Scientist: The target is a thioesterase from Alphaproteobacteria: MLVNDKSETWRGSVKSEWCDYNGHFNLAYYVVVFDYATDIFYEKLGIGENYLETEKCSWFTAEAHVCYLAEVFSSEEVYCISRIIGFDKKRLHYFHEMYRSEDGILVATNELLALHVSLQSRKVLEVNNKVWNNLSSQYELDKVKDKPSQIGRKISLKT

The starting minibinder is: GRRRRIIISIRVNGPLDEEDLDEARELFKEFLNEAPDGTEVRVTIEAEDNGGIPFSPRDLLLAAAVLLARMLRS

The two are predicted to dock like this:
Amino acid sequence: MLVNDKSETWRGSVKSEWCDYNGHFNLAYYVVVFDYATDIFYEKLGIGENYLETEKCSWFTAEAHVCYLAEVFSSEEVYCISRIIGFDKKRLHYFHEMYRSEDGILVATNELLALHVSLQSRKVLEVNNKVWNNLSSQYELDKVKDKPSQIGRKISLKT
Amino acid sequence: GRRRRIIISIRVNGPLDEEDLDEARELFKEFLNEAPDGTEVRVTIEAEDNGGIPFSPRDLLLAAAVLLARMLRS
């Protein structure tokens, strides 16, 4: 039960430096935490820094949606759950949920659409077979999960 | 360079205050006027008055700015 069956991609206590003078977790730092979750999720998928260095390709985020649902205070613990919503040969649609550990309440979500880009030609191109297999394997695990209502129709993989 | 299109959407589950939402939209207009050439950025903000988080327009702007900066680093 180690290999991301929980899909947890980040966990930590909210630092006082991330909060306003009232001790509320600042909206901008929710985004910073989601970015930490993205880094871990990318490493899990084999598309992080090592992928960039070896394949000279990266994932450019073209669309992002953030929903702020509940406040969090300094020192409270939160964790992120990440999953693939959809993908094709050029695009990755994925989603983070942030939960407050004490009570399990969903406090925020982050929905993203990323494009696979060659750093050499600077054009969108199809993923290679290794990446395709990695995304497919993760999607098979993720597609059976209930989708939160915060996943909107603003991001989709249309033809 | 290459032309980029970026879409950012923010939704807050908190008190509905049309004056604060209008202020946030005006701040975003000024922010987006400073966007780099060759980049098209669209930002939308929505709020549902279901209780929850109080927000300030400047905090929403900061969150969008941080998100945009991270999206542009590629």

All structures and binding outcomes here are computed rather than measured.

Could you check whether R2A+I6V+V12Y+M71L gives the target a stronger predicted partner? The binder's Arg2 hydrogen-bonds to target Arg122, Ile6 and Val12 graze the target, and Met71 lies along target residues Thr61 to Ala64.

Colleague: No, a far weaker one is predicted. No reliable pose emerges, so the cause is unclear.

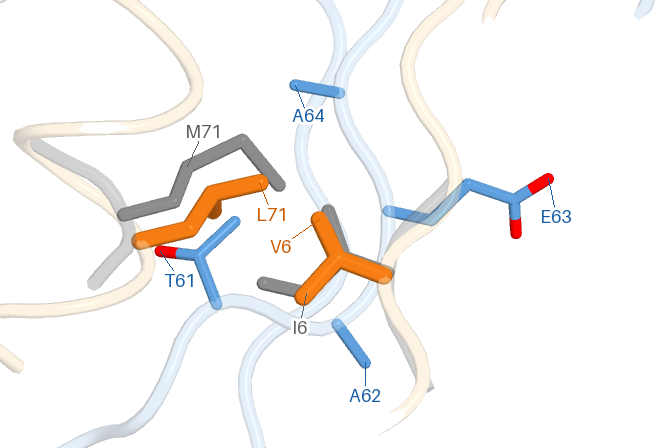
M71L and I6V near target Thr61 to Ala64, with old side chains gray, new ones orange and target residues blue. Dashes in these pictures mark polar contacts in a single prediction; the discussion ignores those that don't recur across predictions.

Scientist: Would skipping R11E+I53M+D59S+R70K mean missing a better predicted binder? Arg11 and Asp59 sit near like charges, target Lys154 and Asp20. Ile53 covers target Tyr68 to Glu71, and Arg70 pairs with target Asp35.

Colleague: Yes, it is predicted to bind better and becomes the baseline. Glu11 forms a salt bridge with target Arg153 and a hydrogen bond with His65. Ser59 meets target Leu27, Met53 covers much the same patch, and Lys70 keeps the pairing. Relieving charge repulsion may help, though no mutation is isolated.

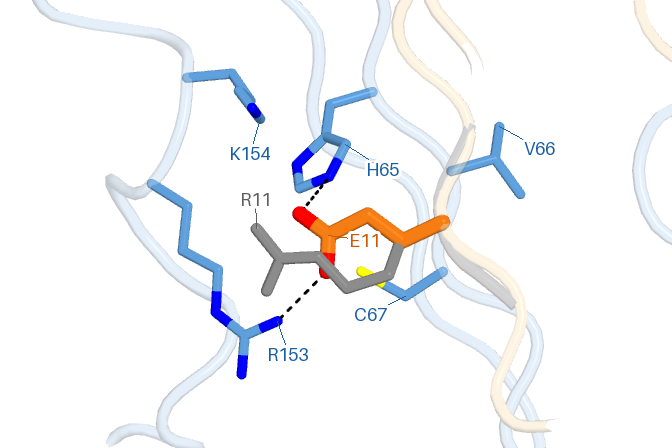
R11E beside target His65, Arg153 and Lys154.

Scientist: Is R4N+R5Y+V12I+K70R predicted to bind less well than that baseline? Arg4 rests on target Phe60, Arg5 and Val12 make glancing contact, and Lys70 pairs with target Asp35.

Colleague: Yes, less well, by prediction. Ile12 gains target Leu27 and Arg70 adds a salt bridge to target Asp39, but Asn4 lets go of Phe60. That loss may outweigh the gains.

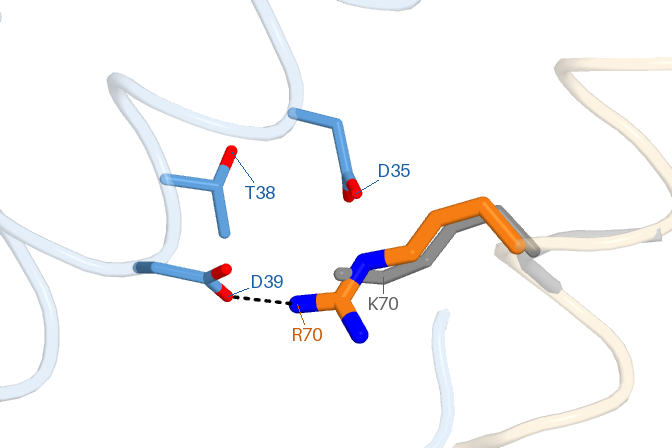
K70R beside target Asp35, Thr38 and Asp39.

Scientist: Is computed binding better or worse after E11M+L67M+M71F+S74T? Glu11 pairs with target Arg153, Leu67 touches target Val31 and Ala64, Met71 spans the target's strand, and Ser74 hydrogen-bonds to target Thr61.

Colleague: Neither, it is expected to be similar, so the baseline stays. Met11 loses the salt bridge but keeps its backbone bonds, and Thr74 loses the hydrogen bond. Met67 still meets Val31, and Phe71 reaches target Leu112, so hydrophobic contact may compensate.

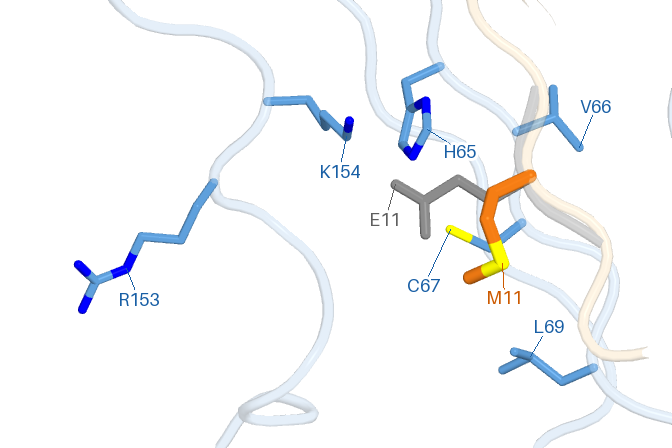
E11M near target His65, Cys67 and Arg153.

Scientist: Is modelled binding diminished in F55T+S59A+L60Q+A63D? All these binder positions touch target Leu27, Phe55 only lightly, and Ala63 also meets target Ala28.

Colleague: Yes, greatly diminished in the prediction, with no dependable pose. Asp63 and Gln60 would press polar groups against a hydrophobic patch, a plausible penalty.

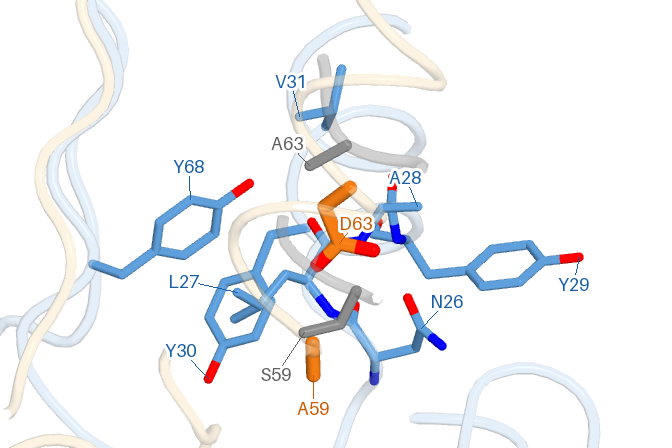
A63D and S59A laid onto the earlier design's pose, near target Leu27, Ala28 and Val31.

Scientist: Is S9L+F55M expected to make a stronger partner? Ser9 pairs with the target's strand beside its His65 and Lys154, and Phe55 brushes its Leu27.

Colleague: No, a weaker one is predicted. Leu9 keeps the pairing and Met55 settles against Leu27, but binder Met53 and Pro54 lose target Tyr68 and Glu71, respectively. That loop may be loosened, or leucine may suit its polar neighbors poorly.

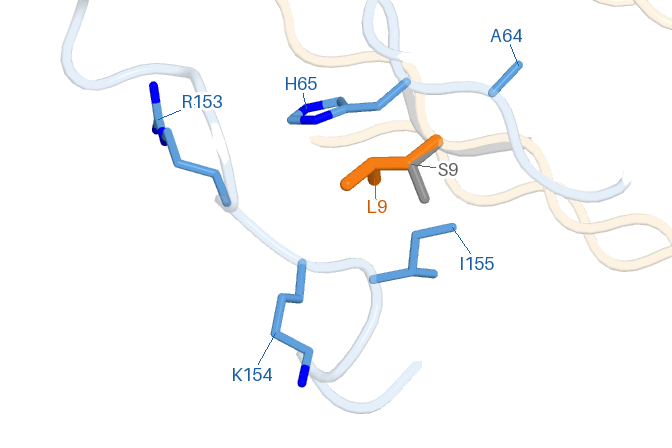
S9L beside target Ala64, His65 and Lys154.

Scientist: I'm tempted to drop R5N+E46K+S59M+A63L. Would I miss a better predicted binder? Arg5 skims target Ala62, Glu46 pairs with target Lys154, and Ser59 and Ala63 lie against target Leu27.

Colleague: No, drop it; predicted binding declines. Lys46 loses the salt bridge, Met59 hardly reaches Leu27, and the binder shifts. The charge reversal and the bulk of Leu63 are both suspects.

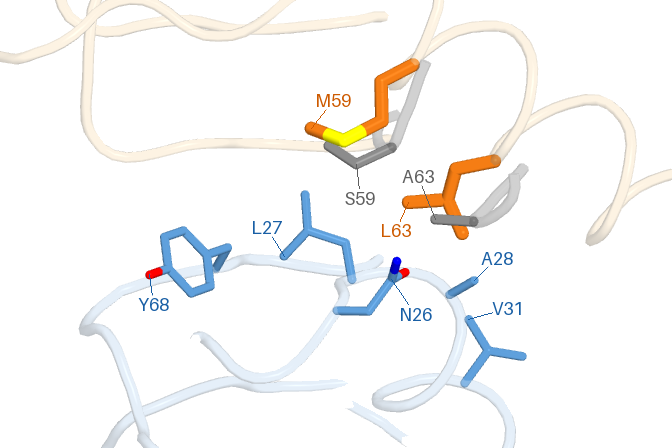
A63L and S59M near target Leu27, Ala28 and Val31.

Scientist: Would P54H+S74Q be expected to bind less well? Pro54 touches target Glu71, while Ser74 rests on target Phe60 and hydrogen-bonds to the Thr61 backbone.

Colleague: No, it is predicted to bind better, and is carried forward as the baseline. His54 makes a backbone hydrogen bond to Glu71, and binder Phe55 closes onto target Leu27. Gln74 bonds to the backbone of both target Trp59 and Thr61, probably thanks to its longer reach. Either mutation could be responsible.

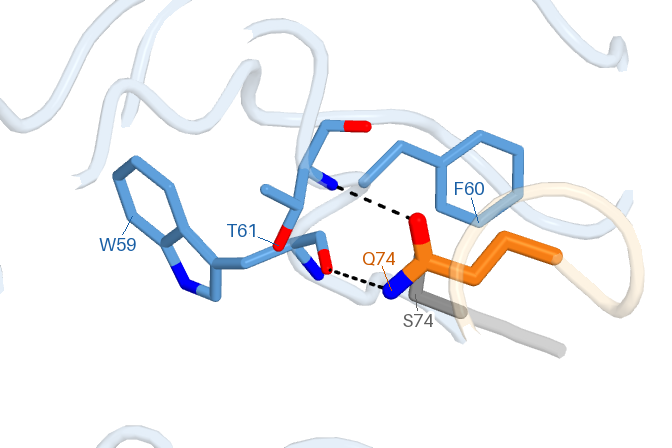
S74Q beside target Trp59, Phe60 and Thr61.

Scientist: Is predicted binding better or worse after I6A+I10K+L60F+K70Y? Ile6 grazes target Ala62, and Ile10, Leu60 and Lys70 meet target Tyr68, Leu27 and Asp35, respectively.

Colleague: Far worse, the predictions say. Tyr70 nestles among target Val31, Phe34 and Leu112, but the other mutated residues lose contact, and binder Ile7 unpairs from the target's strand as the pose moves. A well-fitted side chain apparently cannot make up for that.

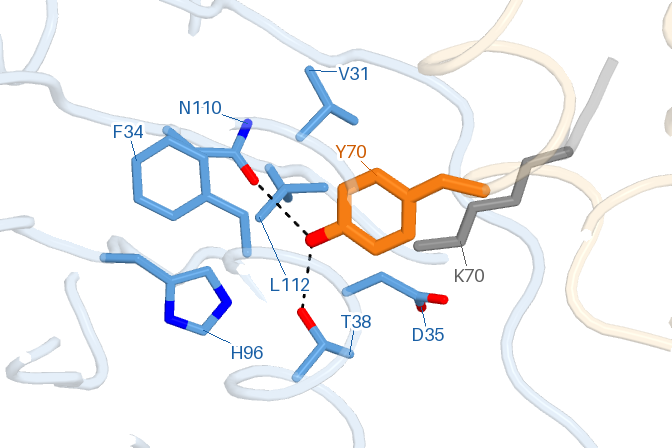
K70Y among target Val31, Phe34, Asp35 and Leu112.

Scientist: Is computed binding diminished with F31L+F55V? Binder Phe31 has no lasting target contact, and Phe55 leans on target Leu27.

Colleague: No, it is undiminished in the model, and the baseline stands. Leu31 stays off the interface and Val55 only brushes Leu27, suggesting that the ring's contact is dispensable.

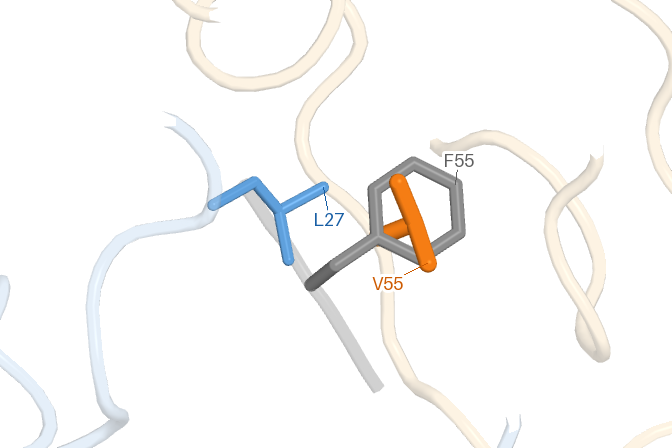
F55V near target Leu27.

Scientist: Could R2E+L16V give a stronger predicted partner? In the baseline, neither binder residue holds a steady target contact.

Colleague: No, an equivalent one is predicted, so neither mutation is kept. Both new residues stay clear of the target, which likely explains it, although binder Glu11 and Asn13 each give up a hydrogen bond.

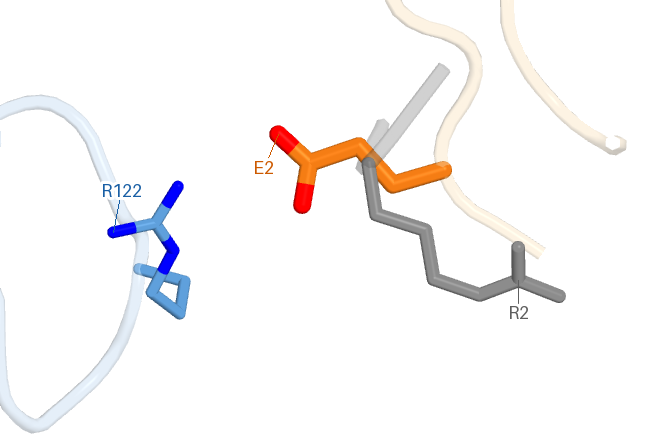
R2E near target Arg122.

Scientist: Would leaving out N13Y+G52A+L60F+L62F cost a better predicted binder? Asn13 hydrogen-bonds to the backbone of target Tyr68 and Leu69, and Gly52 skims target Glu71. Leu60 and Leu62 meet target Leu27 and Ala28.

Colleague: No, predicted binding declines sharply. Tyr13 trades the Leu69 bond for one to target Arg153, while the other contacts persist. They don't explain so large a drop.

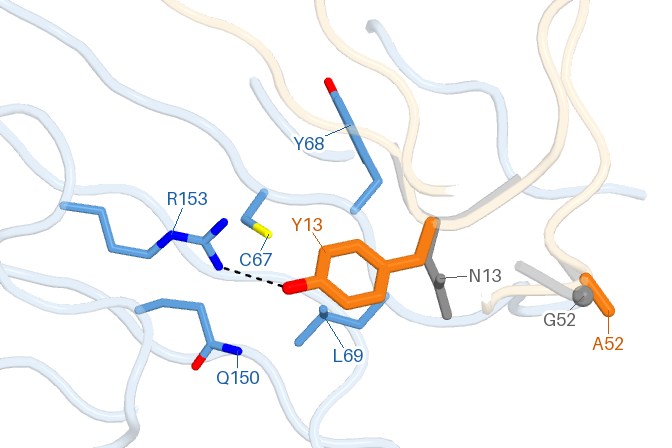
N13Y and G52A near target Tyr68, Leu69 and Arg153.

Scientist: Is R4K+I8S+M53I+L67D predicted to bind less well? Arg4 and Ile8 lightly touch the target's strand, Met53 covers its Tyr68, Ala70 and Glu71, and Leu67 meets its Val31.

Colleague: Yes, much less well by prediction, with no trustworthy pose. Asp67 would put a charge against valine, and Ser8 might weaken the binder's core. Ile53 is less suspect, since the starting design docks with it.

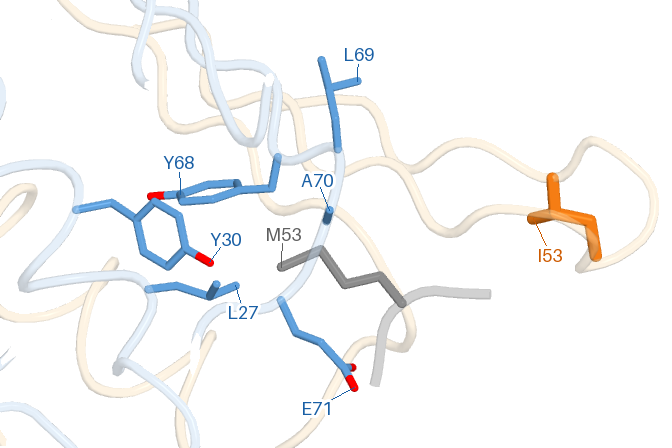
M53I laid onto the earlier design's pose, near target Tyr68 to Glu71.

Scientist: Is L60R+M71F expected to be better or worse? Leu60 sits against target Leu27, and Met71 along target Thr61 to Ala64.

Colleague: Far worse, as modelled. Arg60 scarcely touches Leu27, Phe71 covers less of the strand, and binder Met53, His54 and Ala63 shed contacts. Phe71 appeared earlier in a neutral mutant, so arginine at this hydrophobic patch is the likelier cause.

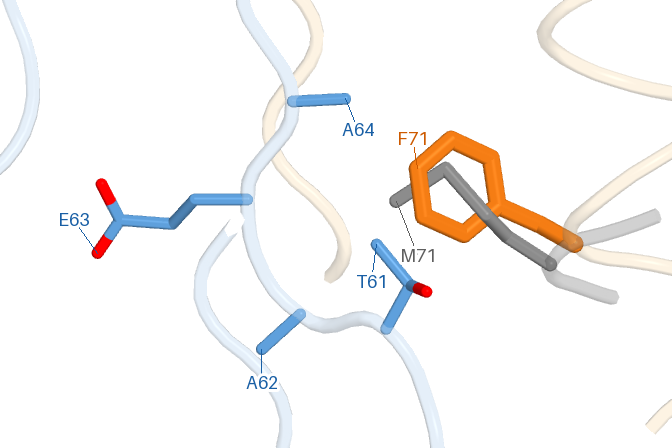
M71F beside target Thr61 to Ala64.

Scientist: Does S9N+E11L+M53Q+A63Y diminish modelled binding? Ser9 and Glu11 pair with the target's strand, Glu11 also with its Arg153. Met53 meets target Tyr68, and Ala63 target Leu27 and Ala28.

Colleague: Yes, severely, according to the prediction, which finds no convincing pose. Tyrosine may be too large for alanine's place. Losing the salt bridge seems an insufficient reason, as the Met11 mutant held level.

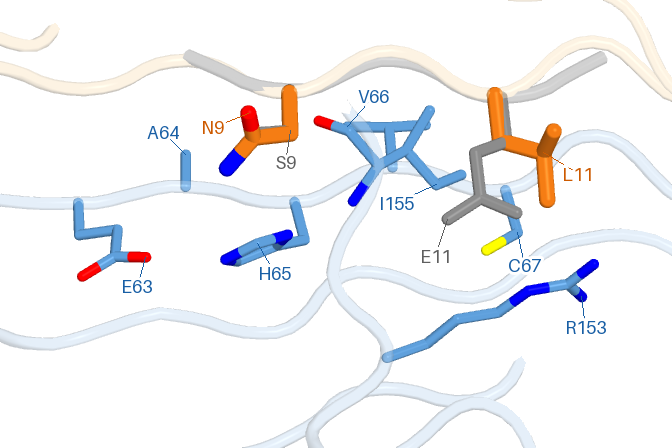
E11L and S9N near target His65, Cys67 and Arg153.

Scientist: Could you check whether S59H+M71N is expected to make a stronger partner? Ser59 touches target Leu27, and Met71 runs along target Thr61 to Ala64.

Colleague: No, a much weaker one is predicted. His59 and Asn71 hydrogen-bond to target Asn26 and Thr61, but Asn71 leaves Ala62 to Ala64, and binder Gln74 loses target Phe60 and Thr61. The new bonds probably cannot replace methionine's broad nonpolar contact.

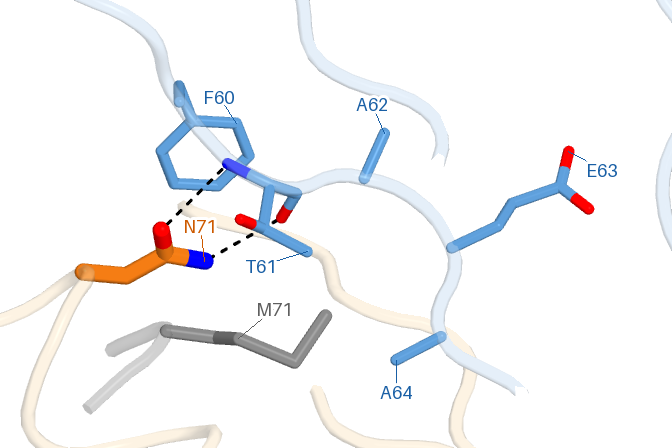
M71N beside target Phe60 to Ala64.

Scientist: If I drop R5H+I10F+F55Y+L60G, do I miss a better predicted binder? Arg5 grazes target Ala62, Ile10 meets target Tyr68, and Phe55 and Leu60 share target Leu27.

Colleague: No, predicted binding is about the same, leaving the baseline unchanged. Gly60 nearly loses Leu27, but Tyr55 holds it, Phe10 adds target Val66, and binder Ser9 and Ser59 gain hydrogen bonds. These changes may cancel.

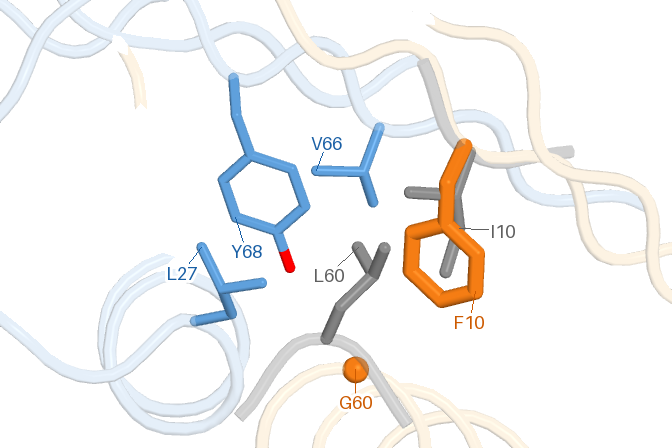
I10F and L60G near target Leu27, Val66 and Tyr68.

Scientist: Would R4F+F55I+A63G+Q74R be predicted to bind less well? Arg4 brushes target Phe60, Phe55 and Ala63 touch target Leu27, and Gln74 bonds to target Trp59 and Thr61.

Colleague: Yes, it is expected to. Phe4 meets Phe60 and Ile55 keeps Leu27, but Gly63 makes only faint contact. Arg74 swaps the backbone bonds for salt bridges to target Asp35 and Asp39. That may be a poor trade, and glycine may also weaken the helix.

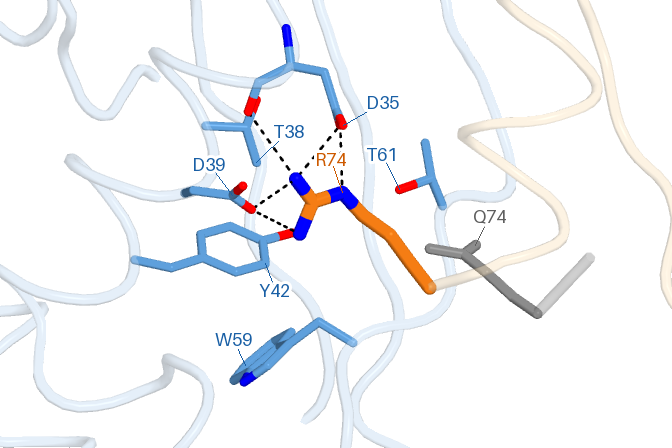
Q74R with the old binder laid onto the new pose, near target Asp35, Asp39, Trp59 and Thr61.

Scientist: Is expected binding better or worse after I10W+Q74M? Ile10 lies against target Tyr68, and Gln74 hydrogen-bonds to the target's backbone beside its Phe60.

Colleague: Far worse, as computed. Met74 keeps Phe60 but lacks the bonds, and Trp10 loses contact. The binder shifts, pairing its Arg42 with target Ala62 in place of its Ile7. Tryptophan may be too bulky for the original arrangement.

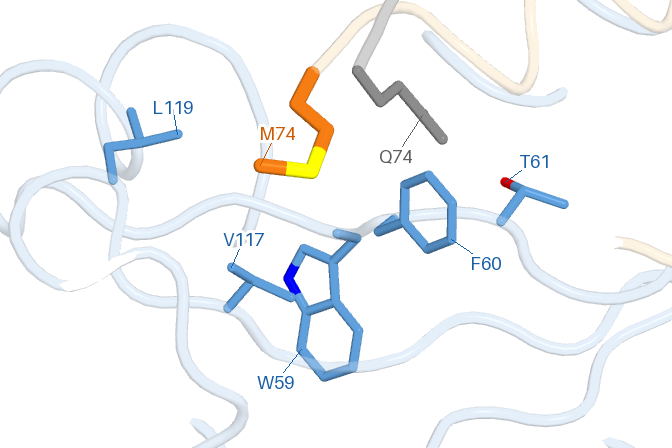
Q74M beside target Trp59, Phe60 and Thr61.

Scientist: Which design is best overall?

Colleague: The one carrying R11E+I53M+D59S+R70K and P54H+S74Q, which is predicted to bind better than the start, with a confidently modelled interface: GRRRRIIISIEVNGPLDEEDLDEARELFKEFLNEAPDGTEVRVTIEAEDNGGMHFSPRSLLLAAAVLLAKMLRQ

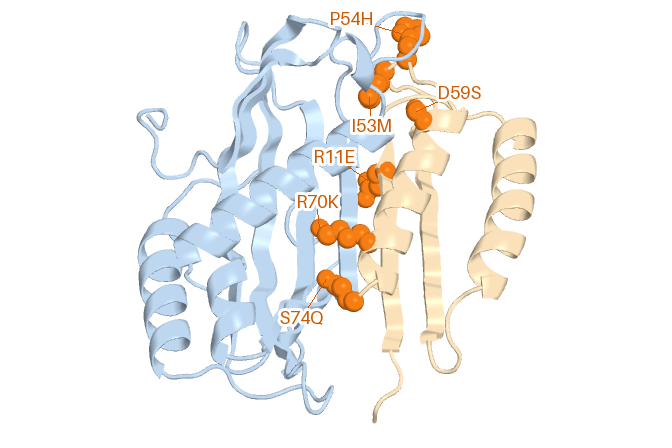
The whole final complex, with the target pale blue, the binder pale orange and side chains that differ from the start as orange spheres.

Scientist: What does this target want from a binder?

Colleague: The predictions favor a binder strand whose residues 7, 9, 11 and 13 pair through their backbone with target Ala62 to Tyr68. Alongside, they favor a helix presenting small Ser59 and Ala63 and nonpolar Leu60, Leu62 and Leu67 to target Leu27, Ala28 and Val31, with Met71 across the target's strand. Binder Ile10 and Met53 cover target Tyr68.

Around this, they favor binder Glu11 and Glu46 opposite target Arg153 and Lys154, binder Lys70 opposite target Asp35, and hydrogen bonds from binder His54 and Gln74. Binder positions 2, 16, 31 and 55 look tolerant.

Since the mutations came in groups, the cautions are inferences. In the binder, avoid charge at 60, 63 and 67, bulk at 60 and 63, lysine or tryptophan at 10, and a short polar residue at 71. Above all, the predictions favor keeping the strand pairing and hydrophobic fit intact over adding salt bridges or hydrogen bonds.